Nanobody substitutions at a loop and helix patch of a KTSC domain

The nanobody covers a small, largely uncharged patch on a KTSC domain-containing protein from Enterobacterales. The patch consists of a loop containing a proline and a glycine, the start of the helix that follows, and a residue from each of two nearby loops. All structures and outcomes described here are computed predictions, and none has been measured.

Target sequence: MPMYANKSGKSGVQSYENTSDAITIHFKDGWKYVYDATNPGIATVLEMKKLAQAGIGLNSYISRVVKKNFSRRYR

Starting nanobody: QLQLVESGGGLVQAGGSLRLSCTASGSTYDMGWFRQGPGKEREFVAVIRARGGRTIYVDSVKGRFTISRDNAKNTLYLQMNSLKSEDTAVYYCAAARYNQIGYHYWGKGTRVTVSS

Predicted structure:
């Protein structure tokens, strides 16, 4: 499971897990959020994967663009 | 509410072609095709963005399938060429509404079976 580099030092994202059409974000507070091809849709998932790999901008993108559009969450 | 009705599924020999249609009962935004094969989870096949008509395909269908839409008819199409047995699935039409992220509206599906 890739660790999020957190190049800003301020992100609440700890790590992420990719599948072919989804990404699961593991936050430092223990919550996990699944973003898939149904919600928010594959175009958004691909952008999230790019930002996750880059290690910067992911949490900001979630806050500004994706918001509450996840398929499910769990702890 | 918004209804989506798929058609065009059927039995076809490997190497053959089918064209799927999906008629929406009202205006849609982003649309797409998803499929669920026997014993498998649903996967996206192709999506088309409302703005600019940009398309995204799952890798396994690139070069073989073409998604398109006719906004005047509220109809989404999937041209499927060079069909393979692994394309056997129920194909679902899905849509987002204006100002909505995510595919919240779904058809009941049309079955495609690729033999031999």
């Amino acid at each position: 499971m890739p660790m999020y580099a957190n190049k800003s030092g301020k992100s609440g994202v700890q790590s992420y897990e990719n599948t072919s059409d989804a990404i699961t974000i593991h936050f430092k507070d223990g919550w996990k959020y699944v973003y898939d091809a149904t919600n928010p849709g594959i175009a958004t998932v691909l952008e999230m994967k790019k930002l996750a790999q880059a290690g910067i901008g992911l949490n900001s993108y979630i806050s500004r663009v994706v918001k509450k559009n996840f398929s499910r969450r769990y702890r | 509410q918004l209804q989506l009705v798929e058609s065009g599924g059927g039995l076809v020999q490997a190497g053959g072609s089918l064209r799927l249609s999906c008629t929406a009962s009202g205006s849609t935004y982003d649309m797409g095709w998803f499929r669920q094969g026997p014993g498998k989870e649903r996967e996206f096949v192709a999506v088309i963005r409302a703005r600019g008509g940009r398309t995204i395909y799952v890798d396994s269908v690139k070069g073989r399938f073409t998604i398109s839409r006719d906004n005047a008819k509220n109809t989404l199409y999937l041209q499927m060429n060079s069909l393979k047995s692994e394309d056997t699935a129920v194909y679902y039409c899905a849509a987002a509404r204006y100002n909505q992220i995510g595919y919240h509206y779904w058809g009941k599906g049309t079955r495609v079976t690729v033999s031999s």

Numbering is sequential along each chain, without an antibody scheme, and residues belong to the nanobody unless marked as the target's. At the start, F34 and F44 rest against target A37, with F44 also reaching target D21 and I42. V47, R49 and I56 lie along the target helix, while I101 and Y103 of CDR3, together with W106, meet the target loop. Each design is compared with the parent sequence, meaning the best one so far.

The first design is R49->L/R51->S, in CDR2. R49 lies against target A43, and R51 has no stable contact. The modelled interaction gets stronger, and this becomes the parent sequence. L49 keeps the contact with target A43, while S51 stays free. Leucine plausibly suits an alanine methyl group better than a charged arginine does, though the two substitutions are not separated here.

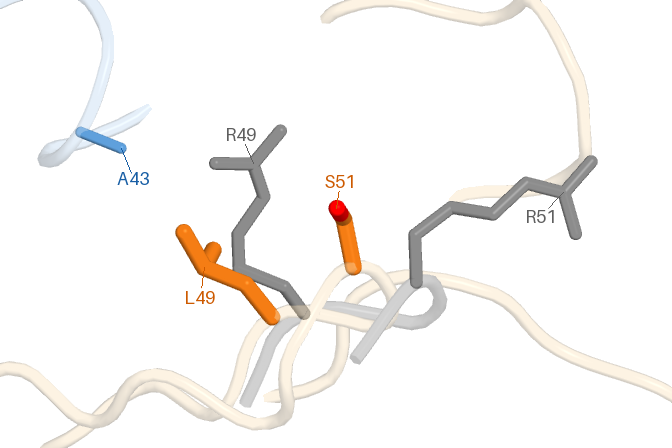
R49->L/R51->S near target A43, with old side chains in gray, new ones in orange and target residues in blue. The close-ups each come from a single predicted structure, whose polar contacts are dashed; the description keeps to bonds found in a majority of the models.

R54->L/G102->K changes an arginine that grazes target L46 and a glycine whose backbone hydrogen bonds to that of target P40. The pair is predicted to be strongly deleterious. No reliable binding pose emerges, so there are no new contacts to read. A side chain at 102 may obstruct the close approach of the two backbones.

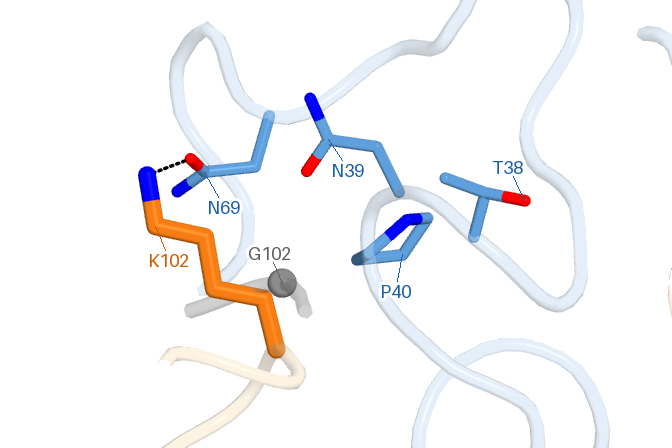
G102->K with target T38, N39, P40 and N69.

R54->Y/I101->L replaces the same arginine along with I101, which touches target P40 and N69. This is predicted to be beneficial, and both substitutions are carried forward. Y54 makes no lasting contact, and L101 keeps the partners isoleucine had. Leucine's different branching may fit the proline ring better, but either substitution could be responsible.

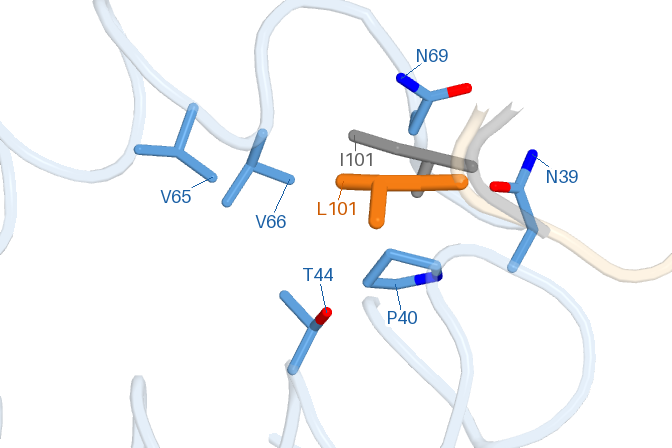
I101->L among target P40, T44, V65, V66 and N69.

G102->T/Y103->F alters the glycine bonded to target P40 and its neighbour Y103, which makes a backbone hydrogen bond with target T38 and rests on target T38 and G41. The modelled interaction gets much weaker. The complex cannot be placed with confidence, perhaps because the backbone pairing along the loop is disturbed.

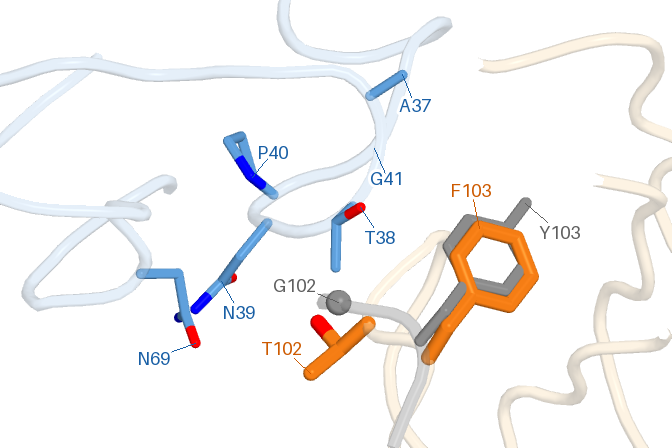
G102->T/Y103->F overlaid on the parent's pose, beside target A37 through G41.

S51->R restores the starting arginine at a position where serine has no stable partner. The modelled interaction gets stronger, so R51 joins the parent sequence. The arginine has no stable partner either, and the contacts do not explain the gain. It does suggest that L49 was the useful half of the first design.

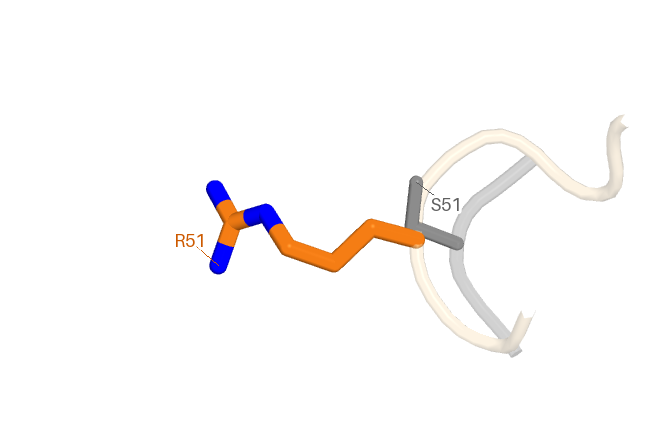
S51->R, with no target residue near enough to draw.

In I56->Y/G102->L, the isoleucine being replaced spans target I42, A43 and L46, and the glycine bonds to target P40. The combination is predicted to be highly deleterious, leaving no dependable pose. Added bulk at either the helix or the loop could be the cause.

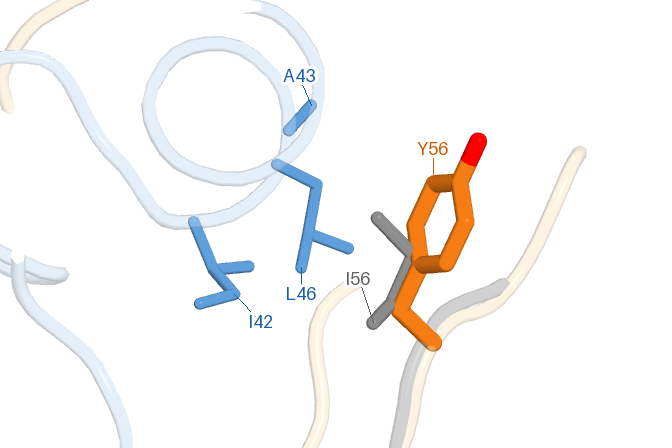
I56->Y superimposed on the parent's pose, by target I42, A43 and L46.

L101->I/G102->I acts on the leucine touching target P40 and N69 and on the glycine paired with that proline. The modelled interaction becomes far weaker, with no settled arrangement of the chains. Since the starting nanobody accommodates I101, suspicion falls mainly on the branched side chain at 102.

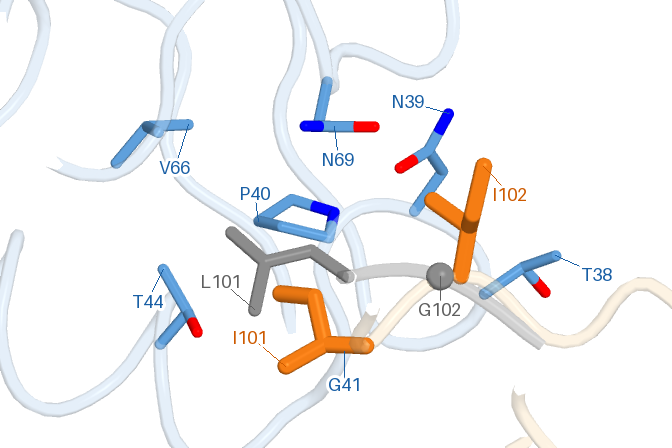
L101->I/G102->I placed on the parent's pose, around target N39, P40 and N69.

G102->L/Y103->Q replaces the two residues whose backbones pair with target P40 and T38. It is predicted to be strongly deleterious, and the binding geometry is uncertain. Leucine may crowd the loop, while glutamine lacks the flat ring that tyrosine lays against it.

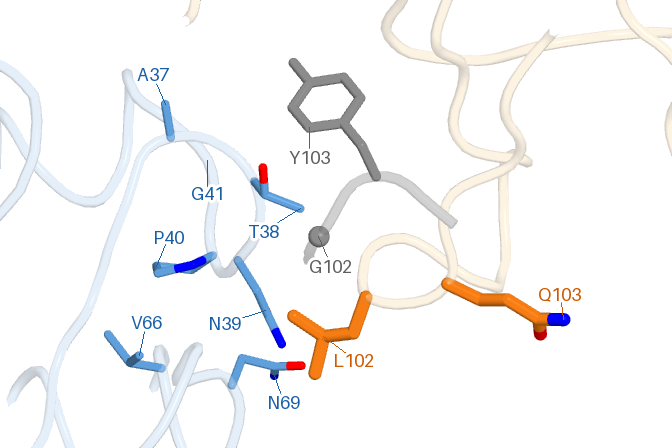
G102->L/Y103->Q overlaid on the parent's pose, with target T38, P40 and G41.

I56->N/L101->F changes the contact with target I42, A43 and L46 together with the one at target P40 and N69. Here the modelled interaction gets much weaker, and no trustworthy pose results. Asparagine is probably a poor match for a nonpolar helix face, and phenylalanine may be too large at 101, but their effects cannot be separated.

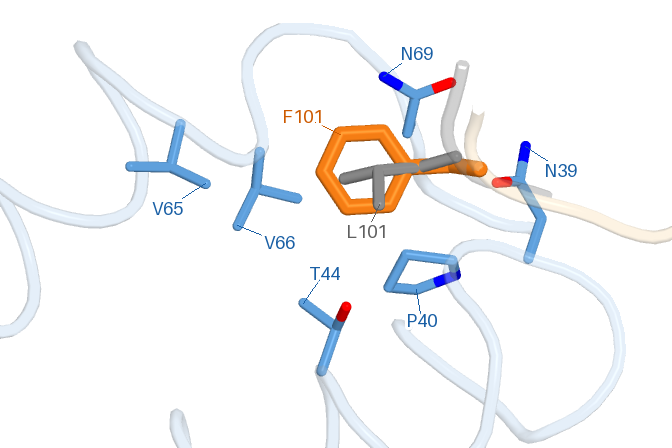
L101->F with target P40, T44, V65, V66 and N69.

L49->R/Y103->T exchanges the leucine on target A43 and the tyrosine on target T38 and G41. This pairing is predicted to be severely deleterious, without a well-defined complex. R49 is compatible with the starting pose, so losing the tyrosine is probably the larger cost.

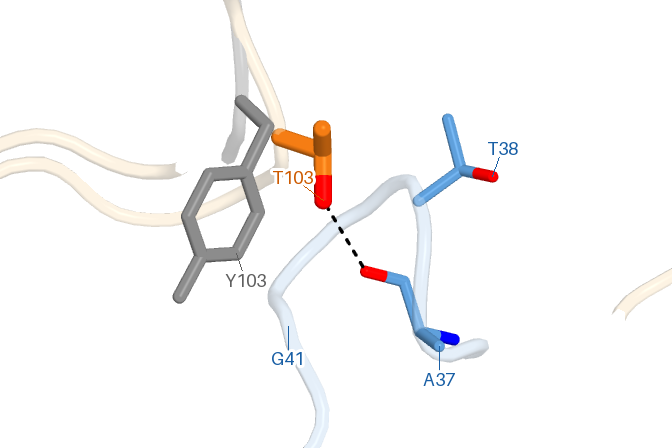
Y103->T next to target A37, T38 and G41.

I56->Y/N99->S combines the position covering target I42, A43 and L46 with one that has no steady partner. The modelled interaction gets far weaker. Y56 still touches target I42 and L46 but loses target A43, and S99 remains free. E43 also ceases to sit near the like-charged target D21, which hints at a shifted pose. The likely problem is that the ring fits the helix less snugly than isoleucine, although S99 may contribute.

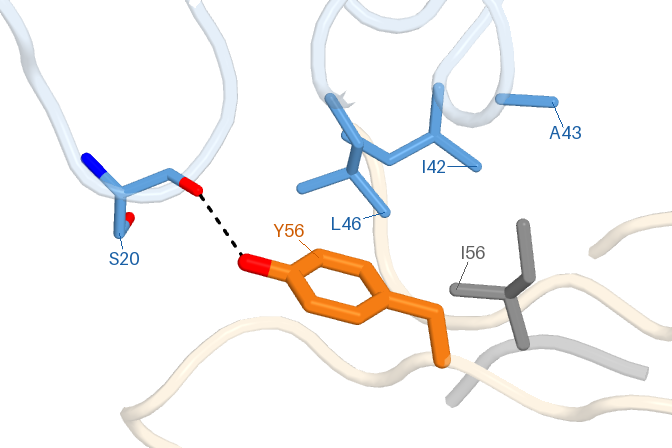
I56->Y beside target S20, I42, A43 and L46.

A96->Q lengthens a CDR3 residue with no regular target contact. It is predicted to be neutral, and the parent sequence keeps alanine. Q96 does form a hydrogen bond to the backbone of target P40. That bond may only repay the cost of ordering a flexible side chain and removing its water.

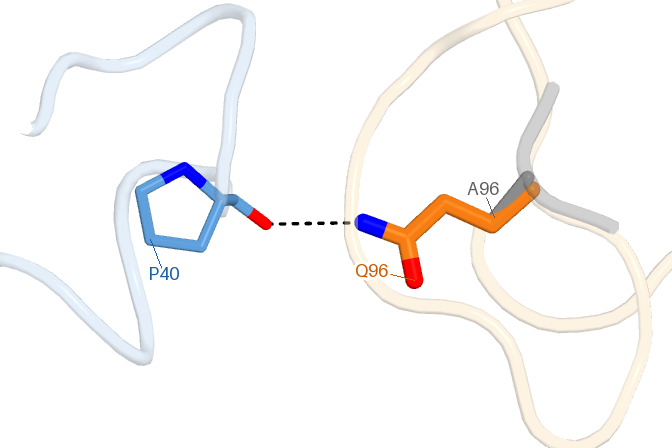
A96->Q with target P40.

G102->L changes only the glycine that bonds to target P40. The modelled interaction gets much weaker, and no credible pose remains. This substitution is therefore enough to account for the earlier losses that included it. Glycine probably permits a close approach or a backbone conformation that leucine cannot.

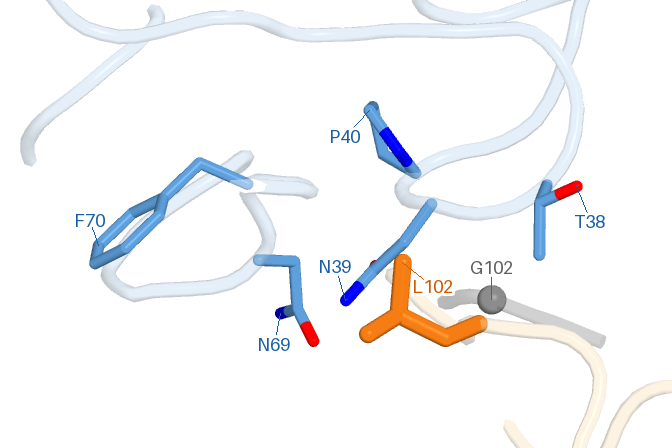
G102->L superimposed on the parent's pose, near target N39, P40, N69 and F70.

Y103->F removes just the hydroxyl from the tyrosine lying on target T38 and G41. Even this is predicted to be strongly deleterious. F103 retains the backbone hydrogen bond to target T38 but loses the packing against target T38 and G41, and E43 is again no longer near target D21. The hydroxyl may help seat the ring, although no hydrogen bond from it is evident.

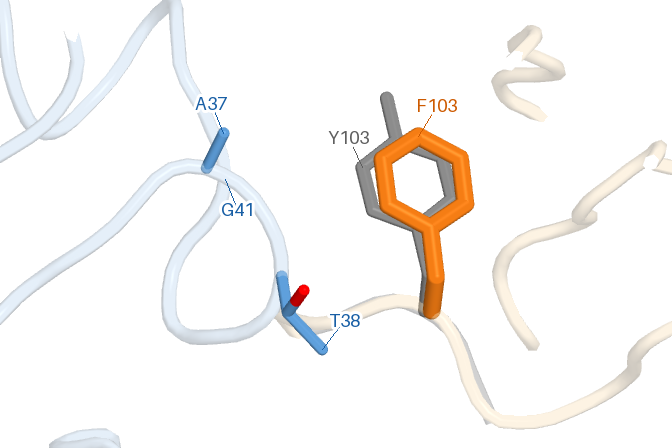
Y103->F alongside target A37, T38 and G41.

G102->S/Y103->F puts serine at the position paired with target P40 and phenylalanine at the one paired with target T38. The modelled interaction is far weaker, and the placement of the nanobody is unresolved. Because F103 alone still gives a pose, even a small side chain at 102 seems to add damage.

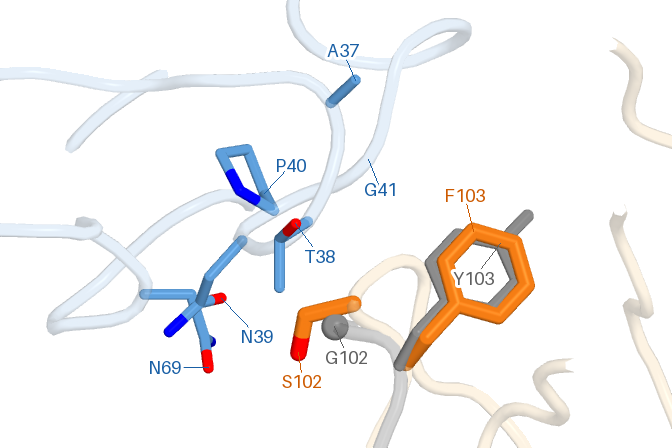
G102->S/Y103->F placed on the parent's pose, along target A37 through G41.

L101->S/G102->S replaces the leucine against target P40 and N69 and the glycine bonded to target P40. Together they are predicted to be highly deleterious, with no reliable complex. Lost nonpolar contact at 101 may compound the loss of glycine.

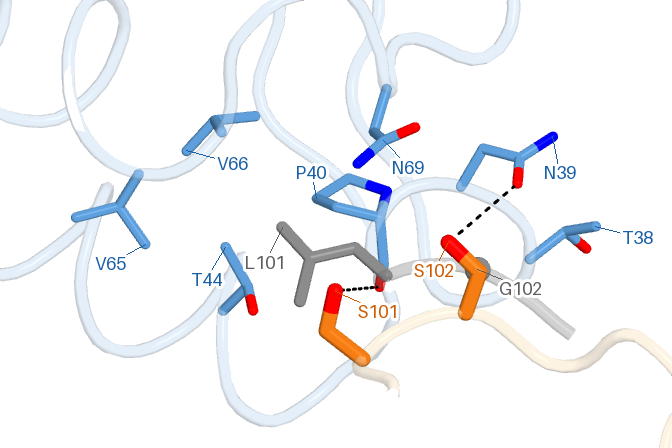
L101->S/G102->S near target P40, V65, V66 and N69.

V47->M/L49->R changes the residues touching target I42 and A43, respectively. The modelled interaction gets much weaker, and no pose is convincing. Arginine probably gives back the earlier gain, and the longer methionine may crowd target I42, though it is not tested alone.

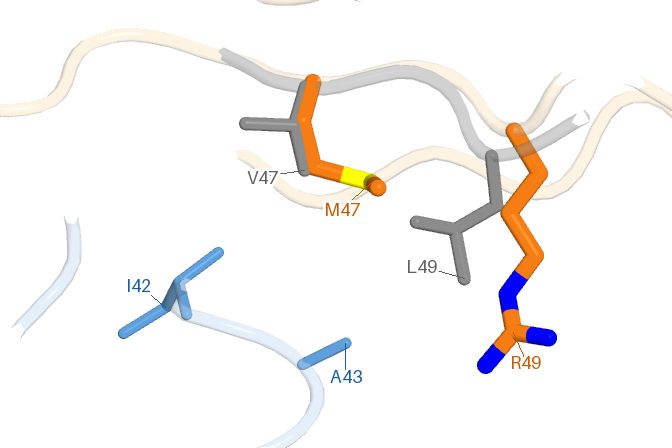
V47->M/L49->R overlaid on the parent's pose, by target I42 and A43.

G102->L/Y103->F again alters the backbone partners of target P40 and T38. It is predicted to be strongly deleterious. The pose is undetermined, consistent with each substitution being costly alone and neither compensating for the other.

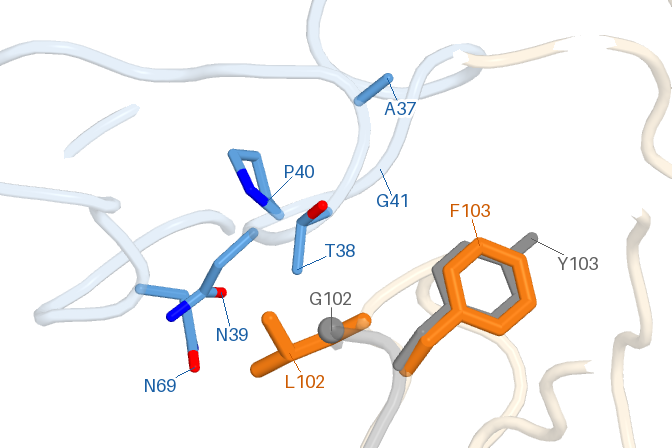
G102->L/Y103->F superimposed on the parent's pose, with target T38, P40, G41 and N69.

The best design overall is the parent sequence formed by S51->R. It differs from the start by R49->L/R54->Y/I101->L, and its modelled interaction is much stronger, although confidence in the predicted interface is only moderate.

Best nanobody: QLQLVESGGGLVQAGGSLRLSCTASGSTYDMGWFRQGPGKEREFVAVILARGGYTIYVDSVKGRFTISRDNAKNTLYLQMNSLKSEDTAVYYCAAARYNQLGYHYWGKGTRVTVSS

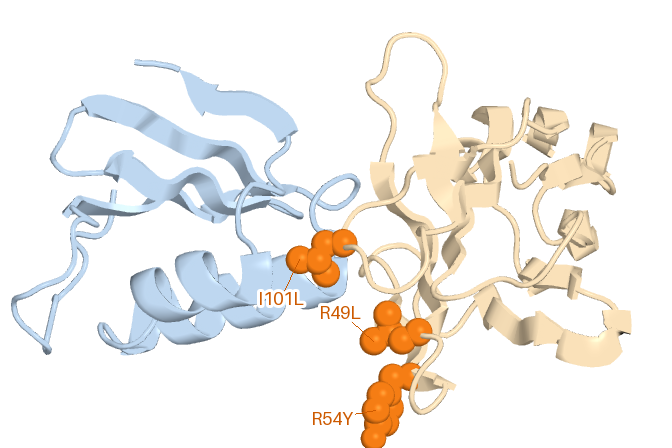
The whole final complex, with the target in pale blue, the nanobody in pale orange and the side chains from R49->L/R54->Y/I101->L as orange spheres.

At the target loop, the predictions favor a leucine, glycine and tyrosine at 101 to 103. L101 covers target P40 and N69, G102 pairs with the backbone of target P40, and Y103 bonds to target T38 while lying on target T38 and G41. At the helix they favor aliphatic side chains: V47 on target I42, L49 on target A43, and I56 across target I42, A43 and L46. F34 and F44 add aromatic contacts around target A37, but are never varied. R51 is preferred to serine for reasons the contacts do not show.

The predictions argue most clearly against adding a side chain at 102 or replacing Y103, even with phenylalanine. With less certainty, because the substitutions come in pairs, they also disfavor aromatic or small polar residues at 56 and 101, methionine at 47 and arginine at 49.